Scientist: The target is ribonuclease P protein subunit p25-like protein isoform X1 from Paramacrobiotus metropolitanus, possibly just one domain of it. The site puts an exposed strand edge beside helices that mix greasy and charged side chains. How does a 64-residue minibinder satisfy backbone hydrogen bonds, cover hydrocarbon and accommodate charge all at once?

The target sequence is MTLEERSGAESSRTMDNYEKGETVEKENNHREPFQHVSALRDDTPVITVRGGSKIQSLVDVALSKLRENIPEQQKFVIFYGSGPAINKTISCVEIFKRRVKDLYQINKLGFEEVEEIWNPKIEGLNVYVAYLLKVSRKIPALHVLLSKVPLPKDEPGYQQ

The starting binder is MVNLEGASAKIEVDEERQIKYVYVTTPDGNVYEFIGPLLTEESDKEDIDLEEYASSPENLRKIR

Backbone model:
């Protein structure tokens, strides 16, 4: 069986000979939700929050990134998390704001496309035809932009 | 399922109780409230998944 991309509820009916494996995020531009912010640089740090991430470690990384001044001082940092990581993302942001005062903030929600890799069950399958099955789905995701400089106050999701 | 595409959020925190309030605004103008704990290094369960909430409108409280 060739690797197949499937979506929606139909995937569960055809998966009798498969078991769920890993879930892989598709490559995405986490700066895209903030492209309208005029001073946003292409090298703006993005802190990806995952379920296994340590909150203090992520905060320390974000602090380090904001202190970099080569080629120029960073004025923004983006925290990103999807699915179960959204709650931890919010916590990371709030803890970070305890360390860095007077930040401006924009919060964006949406869906992130992910791929679920389903492994064929070994029982009864020929090894040569045992291919991975790939199923696409969307999960909720949160992007938070934190800024040392003012942001448009009328932007949806703005808060100070 | 609540459509989060193009949505935005405002986050309020009760620092004393370590509770967050998330107000989600969807492009159709509806506002939903999600309440949950702030996670810490030692608090890795009780995570309220927005995907689970978005799958059932009864889980998100519409306030406008």
């Amino acid at each position: 069986m060739t690797l197949e991309e499937r979506s929606g509820a139909e995937s569960s009916r055809t998966m009798d000979n498969y078991e769920k494996g890993e879930t892989v995020e598709k490559e995405n531009n986490h700066r895209e939700p903030f492209q309208h912010v005029s001073a946003l640089r292409d090298d703006t740090p993005v802190i990806t929050v995952r379920g296994g991430s340590k909150i203090q470690s992520l905060v320390d990384v974000a602090l380090s990134k904001l202190r970099e001044n080569i080629p120029e001082q960073q004025k923004f940092v983006i925290f990103y998390g999807s699915g179960p990581a959204i709650n931890k993302t919010i916590s990371c942001v709030e803890i970070f704001k305890r360390r860095v005062k007077d930040l401006y903030q924009i919060n964006k929600l949406g869906f992130e496309e992910v791929e679920e890799i389903w492994n064929p069950k070994i029982e009864g399958l020929n090894v040569y035809v045992a291919y991975l099955l790939k199923v696409s789905r969307k999960i909720p995701a949160l992007h938070v932009l934190l800024s040392k400089v003012p942001l448009p106050k009328d932007e949806p999701g703005y808060q100070q | 399922m609540v459509n989060l595409e193009g949505a935005s959020a405002k986050i309020e925190v009760d620092e004393e109780r370590q509770i967050k309030y998330v107000y989600v605004t969807t492009p159709d103008g509806n506002v939903y409230e999600f309440i949950g704990p702030l996670l810490t290094e030692e608090s890795d369960k009780e995570d309220i998944d927005l995907e689970e909430y978005a799958s059932s409108p009864e889980n998100l409280r519409k306030i406008r």

Colleague: It begins by pairing the backbone of its A7 and A9 with target L109 and N107, while its second strand and a later loop lie against the target helix running through N87, I90 and S91. Each design makes one change to the template, the best binder so far. Every structure here, and every gain, loss or tie, is a computational estimate rather than a measurement.

Scientist: Binder V13, in the first strand, rests against target E94. I need a binder at least as good as the template. Does V13T clear that bar?

Colleague: No, it is predicted to fall far short, with no reliable bound arrangement. Threonine keeps valine's branched shape but swaps a methyl for a hydroxyl, so this spot may need a nonpolar surface despite the charged neighbour.

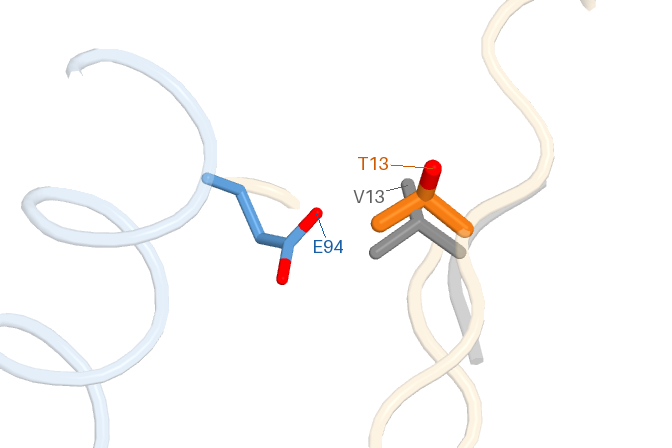
V13T beside target E94, with the old side chain in gray, the new one in orange and target residues in blue. Dashes in these pictures mark polar contacts in a single prediction; some don't hold up in repeat predictions, and the text doesn't count them.

Scientist: Binder A54 sits in a loop and makes no lasting contact with the target. Tell me plainly whether A54D helps or harms binding.

Colleague: It helps, in the prediction, and becomes the template. The aspartate has no consistent partner either. Elsewhere, binder D44 meets target I55, binder Y53 meets target N87, and binder E15 no longer crowds the like-charged target E94, though binder E41 loses a hydrogen bond. The benefit may be indirect, through a shift in how the binder sits.

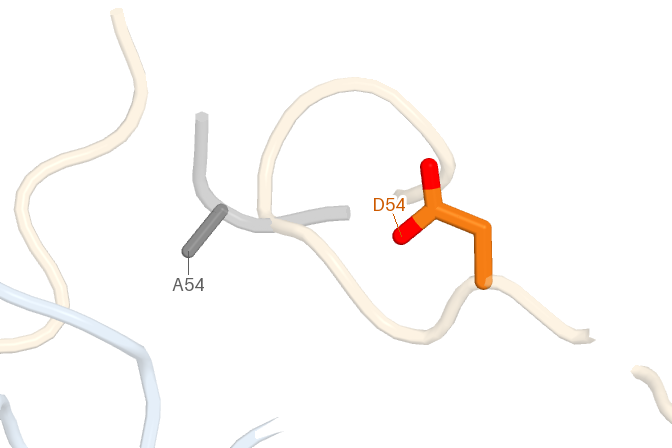
A54D, with the old binder laid onto the new pose and no target residue near enough to draw.

Scientist: Binder A7, in the opening loop, shares a backbone hydrogen bond with target L109. Would A7G tighten or loosen the grip?

Colleague: Loosen it greatly, by prediction, leaving no convincing complex. Glycine can make the same bond, but its flexibility probably makes this stretch harder to hold in place.

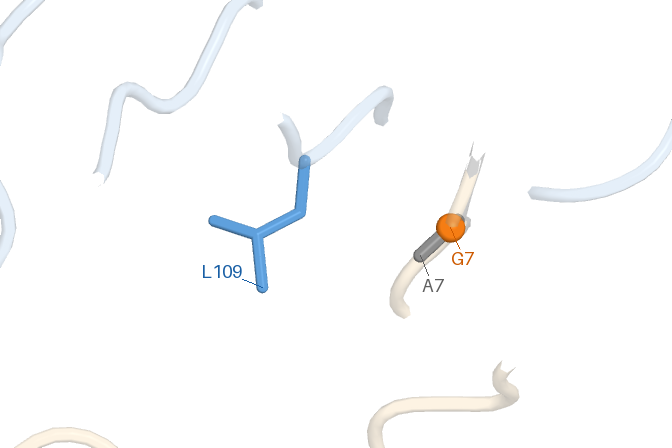
A7G next to target L109.

Scientist: In the same loop, binder L4 nestles against target G110, F111 and P140. Does L4M leave binding unchanged?

Colleague: No, predicted binding drops sharply, and the binder finds no dependable placement. Methionine is also greasy, but unbranched and more flexible, which suggests that this patch depends on leucine's shape.

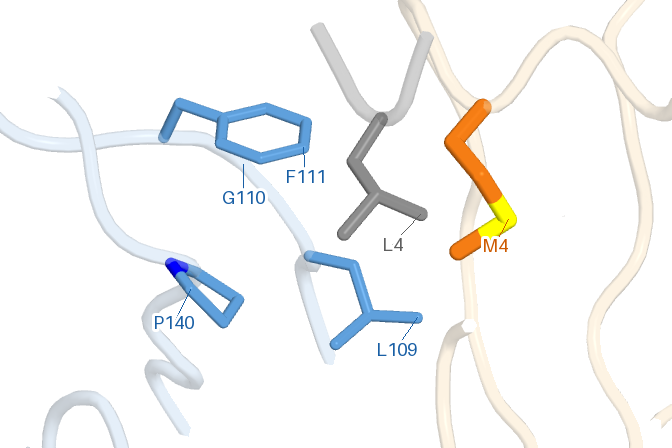
L4M among target L109, G110, F111 and P140.

Scientist: Binder I11, in the first strand, touches target I90 and hydrogen-bonds through its backbone to Q159. Is I11F at least as good as the template?

Colleague: No, it falls short in the prediction. The ring keeps both contacts and also reaches target N107, L142 and V144, so the contacts don't explain the loss. Perhaps the bulk strains the fit, or the strand prefers a side chain branched near the backbone.

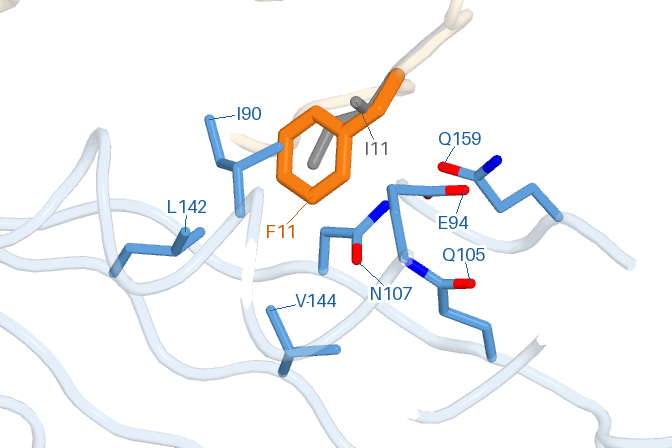
I11F with target residues including I90, N107, L142, V144 and Q159.

Scientist: Binder P37, in the third strand, only grazes target N87. Does P37A help or harm?

Colleague: It harms predicted binding. Alanine grazes N87 too, and binder L38 gains target E94, but binder A9 and Y53 lose their packing against target L109 and N87. Proline's rigidity may help position the surrounding chain.

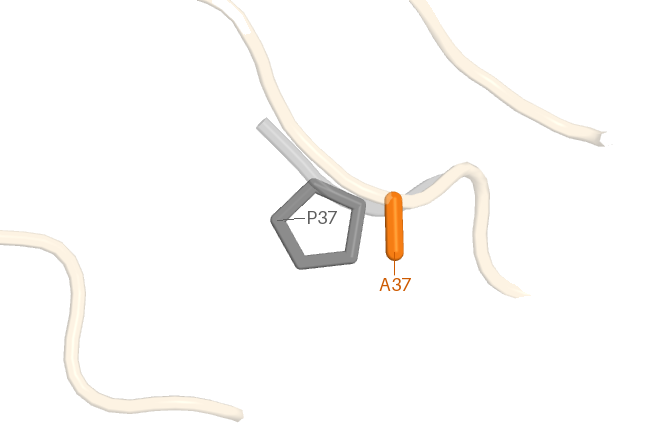
P37A, with no target residue close enough to be drawn.

Scientist: Back to binder L4, on target G110, F111 and P140. Would L4A tighten or loosen the hold?

Colleague: It is expected to loosen it severely, with no trustworthy pose remaining. Alanine is presumably too short to cover the patch. Together with the methionine result, that points to a need for both size and shape.

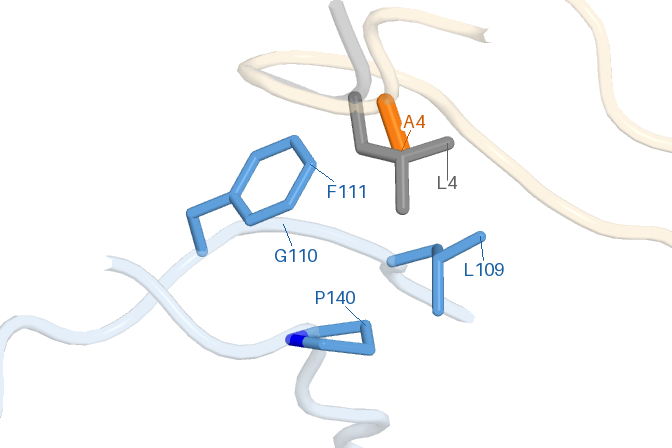
L4A facing target L109, G110, F111 and P140.

Scientist: Binder G6, in the opening loop, just brushes target L109. Is binding unchanged with G6Q?

Colleague: No, computed binding goes down. Glutamine brushes L109 just as lightly, so the contacts offer no explanation. The loop may need a backbone bend that comes more easily to glycine.

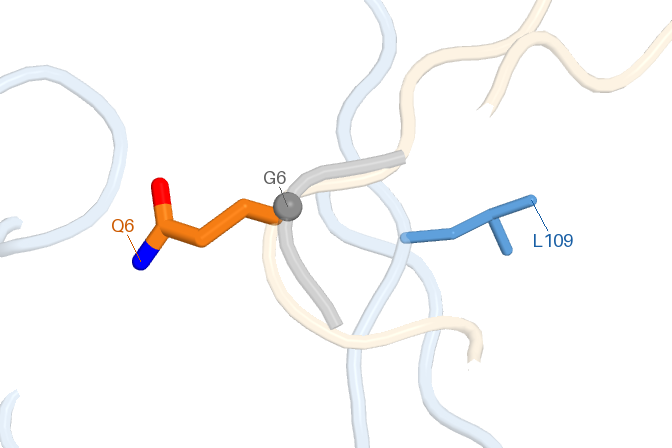
G6Q near target L109.

Scientist: Binder K20, in the second strand, hydrogen-bonds to target N87 and lies against both N87 and I90. Does K20L clear the bar?

Colleague: Yes, it is predicted to surpass it by a wide margin, and it is the new template. Leucine gives up N87 and keeps I90. Binder A7, L38 and L39 gain packing against target L109, E94 and S91 respectively, while a few contacts go, including a salt bridge from binder D44 to target K88. Covering I90 without bringing a charge along seems worth more than the hydrogen bond.

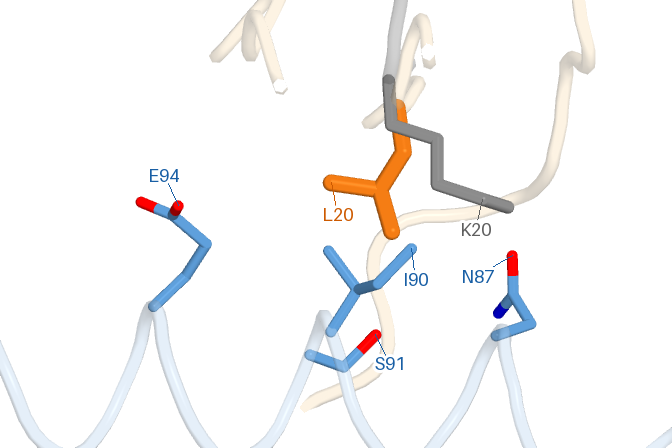
K20L beside target N87, I90, S91 and E94.

Scientist: Binder L39, in a loop, leans on target K88 and S91, with a backbone hydrogen bond to S91. Is L39K a help or a harm?

Colleague: A large harm, as modelled. The backbone bond survives, but the side-chain packing goes, and binder A7, L38 and D44 each lose a contact. A positive charge is probably unwelcome beside target K88, where leucine could simply lie along the hydrocarbon stem.

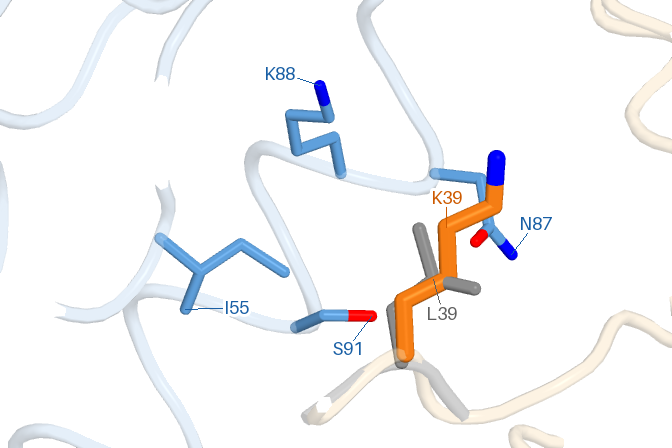
L39K with target I55, N87, K88 and S91.

Scientist: Binder L20 now rests on target I90. Would L20R tighten or loosen the grip?

Colleague: Loosen it, the prediction says. Arginine keeps I90 and restores a hydrogen bond to target N87, and binder M1 picks up target F111. Both lysine and arginine make that bond and both trail leucine, so the position appears to prefer an uncharged, greasy side chain.

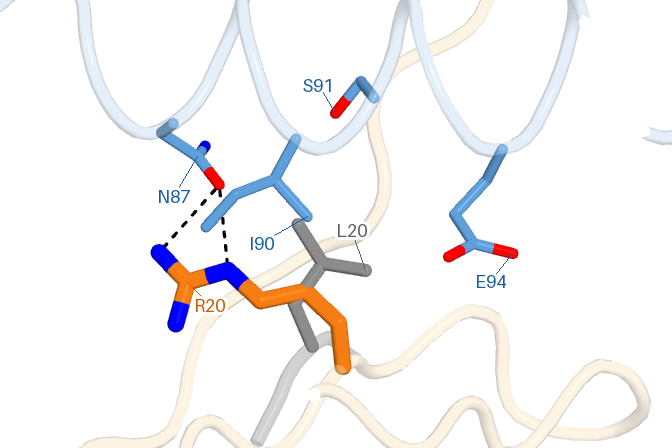
L20R beside target N87, I90, S91 and E94.

Scientist: Binder A7 now packs against target L109 as well as bonding to its backbone. Does A7L leave binding as it is?

Colleague: No, predicted binding falls steeply. The backbone bond stays, but the packing is lost. Binder S8, A9 and I11 gain contacts, yet A9 loses its backbone pairing with target N107. The larger side chain likely pushes the paired strands out of alignment.

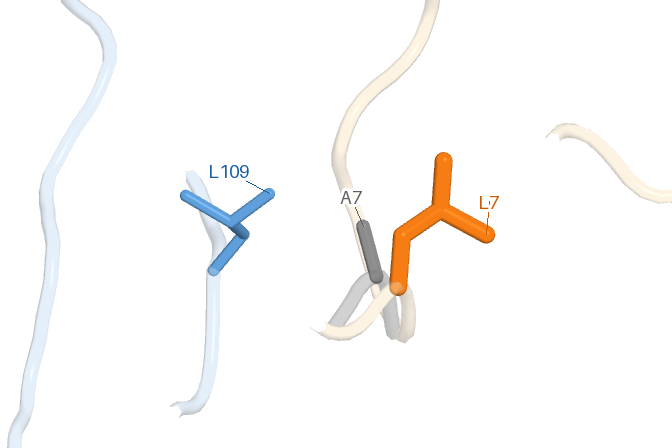
A7L next to target L109.

Scientist: Binder S55, in a loop, barely reaches target G83, I86 and P140. Does S55F measure up to the template?

Colleague: Yes, it surpasses it in the prediction and takes over as the template. The ring settles against target I86, L109 and P140, plausibly filling a nonpolar hollow that serine leaves open. Binder I11, L39 and D54 also gain contacts, while binder E5 and P57 let go of target F111, and A7 stops packing against L109.

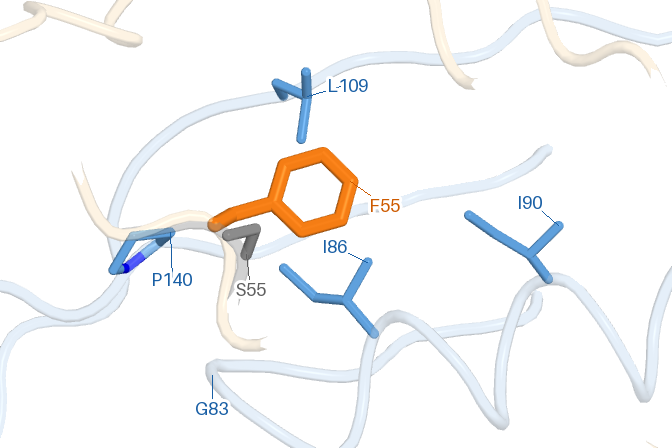
S55F among target G83, I86, I90, L109 and P140.

Scientist: Binder E51, another loop residue, sits against target P84. Tell me plainly whether E51K helps or harms.

Colleague: Neither, really, as far as the prediction goes, so the template stays. Lysine only skims P84. Since reversing the charge matters so little, the side chain's tip probably faces solvent.

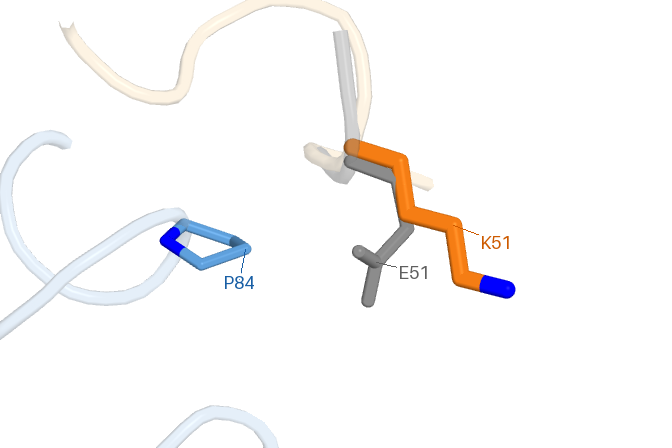
E51K near target P84.

Scientist: Binder F55 lies against target I86, L109 and P140. Would F55N make the hold tighter or looser?

Colleague: Looser, by prediction. Asparagine keeps I86 and hydrogen-bonds to the backbone of target G83, but loses L109 and P140. Several contacts elsewhere revert to how they are with serine. Both small polar residues trail phenylalanine, which suggests that filling the hollow counts for more than bonding at its rim.

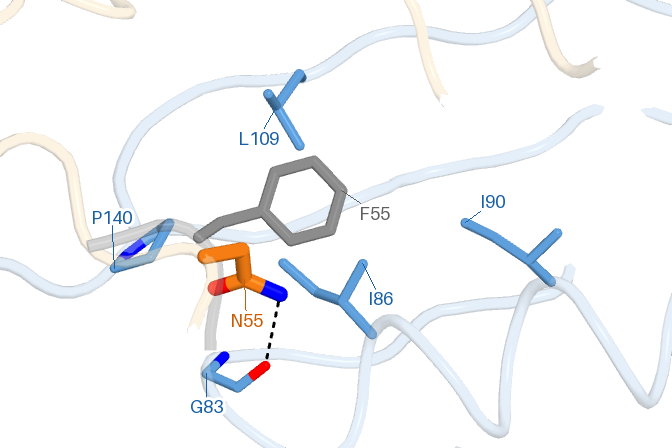
F55N among target G83, I86, I90, L109 and P140.

Scientist: Binder E5, in the opening loop, has only glancing contact with target G110 and F111. Does E5Q leave binding unchanged?

Colleague: Yes, predicted binding is about the same, and the change is not kept. Glutamine does lie against F111, but neither that contact nor the lost charge seems to matter much.

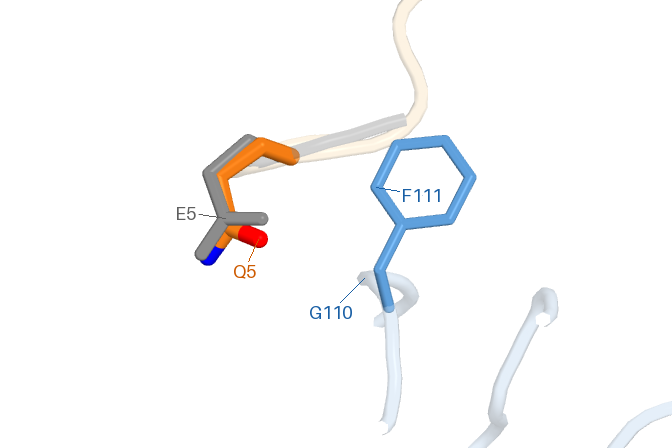
E5Q beside target G110 and F111.

Scientist: Binder E15, in a loop, forms a salt bridge with target R98. Does E15L clear the bar?

Colleague: Yes, it is predicted to match the template, without replacing it. Leucine packs against R98 instead. That may compensate, or the salt bridge may be worth little to begin with, as is common where water competes for the charges.

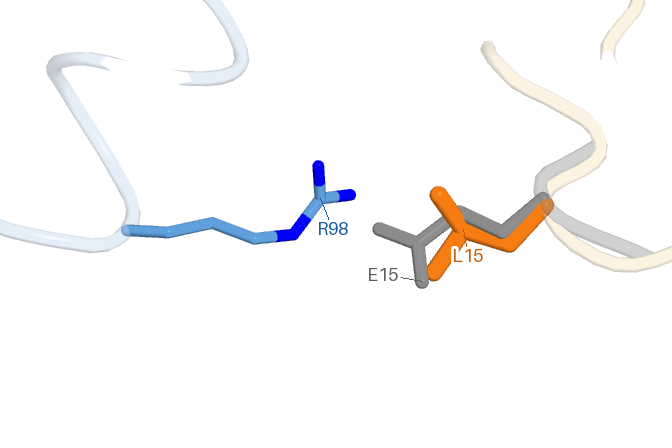
E15L next to target R98.

Scientist: Binder A7 still has its backbone hydrogen bond to target L109. Does A7K help or harm?

Colleague: It harms predicted binding badly. That bond persists, but binder A9 again loses its backbone pairing with target N107, and binder L4 slips off target G110. With glycine, leucine and lysine all far behind, alanine seems to offer the needed mix of backbone restraint and small size.

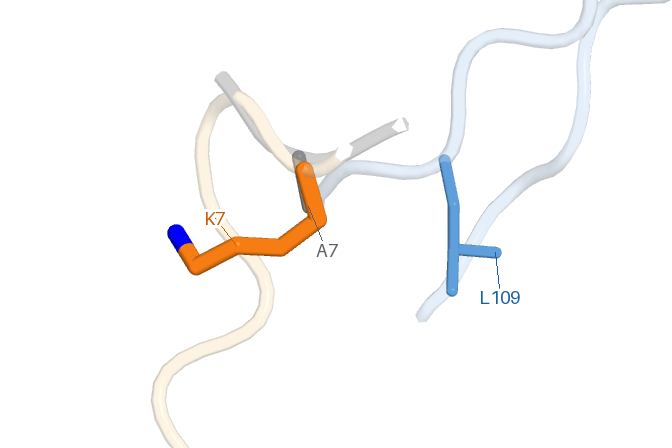
A7K next to target L109.

Scientist: Which design comes out best overall?

Colleague: The one carrying A54D, K20L and S55F. It is predicted to bind far better than the starting binder, with a confidently modelled interface.

Its sequence is MVNLEGASAKIEVDEERQILYVYVTTPDGNVYEFIGPLLTEESDKEDIDLEEYDFSPENLRKIR

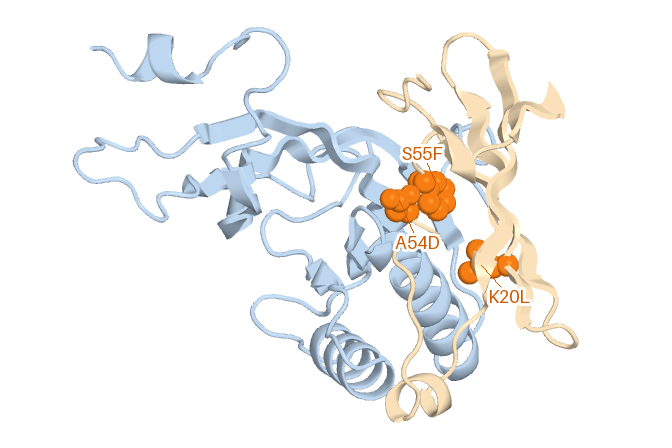
The whole final complex, with the target in pale blue, the binder in pale orange and the side chains that differ from the start as orange spheres.

Scientist: So what does this target want from a binder?

Colleague: The predictions favor backbone pairing with target N107 and L109, flanked by well-fitted nonpolar side chains. Along that stretch of the binder, they favor leucine at 4 against target G110, F111 and P140, glycine at 6, and alanine at 7.

Against the target's helices, they favor binder I11 and L20 on I90, V13 on E94, and L39 on I55, K88 and S91. An aromatic ring at binder position 55 covers target I86, L109 and P140. Binder P37 and D54 are also preferred, perhaps for shaping the chain, and D54 touches target G83 and P84 in the final model. Binder positions 5, 15 and 51 each tolerate the one alternative tried.

The predictions argue against positive charge at binder 20 or 39, a hydroxyl at 13, small polar residues at 55, a bulky ring at 11, and altering the size or shape of 4 or 7. Above all, they disfavor trading snug nonpolar packing for a side-chain hydrogen bond, or adding bulk that disturbs the strand pairing.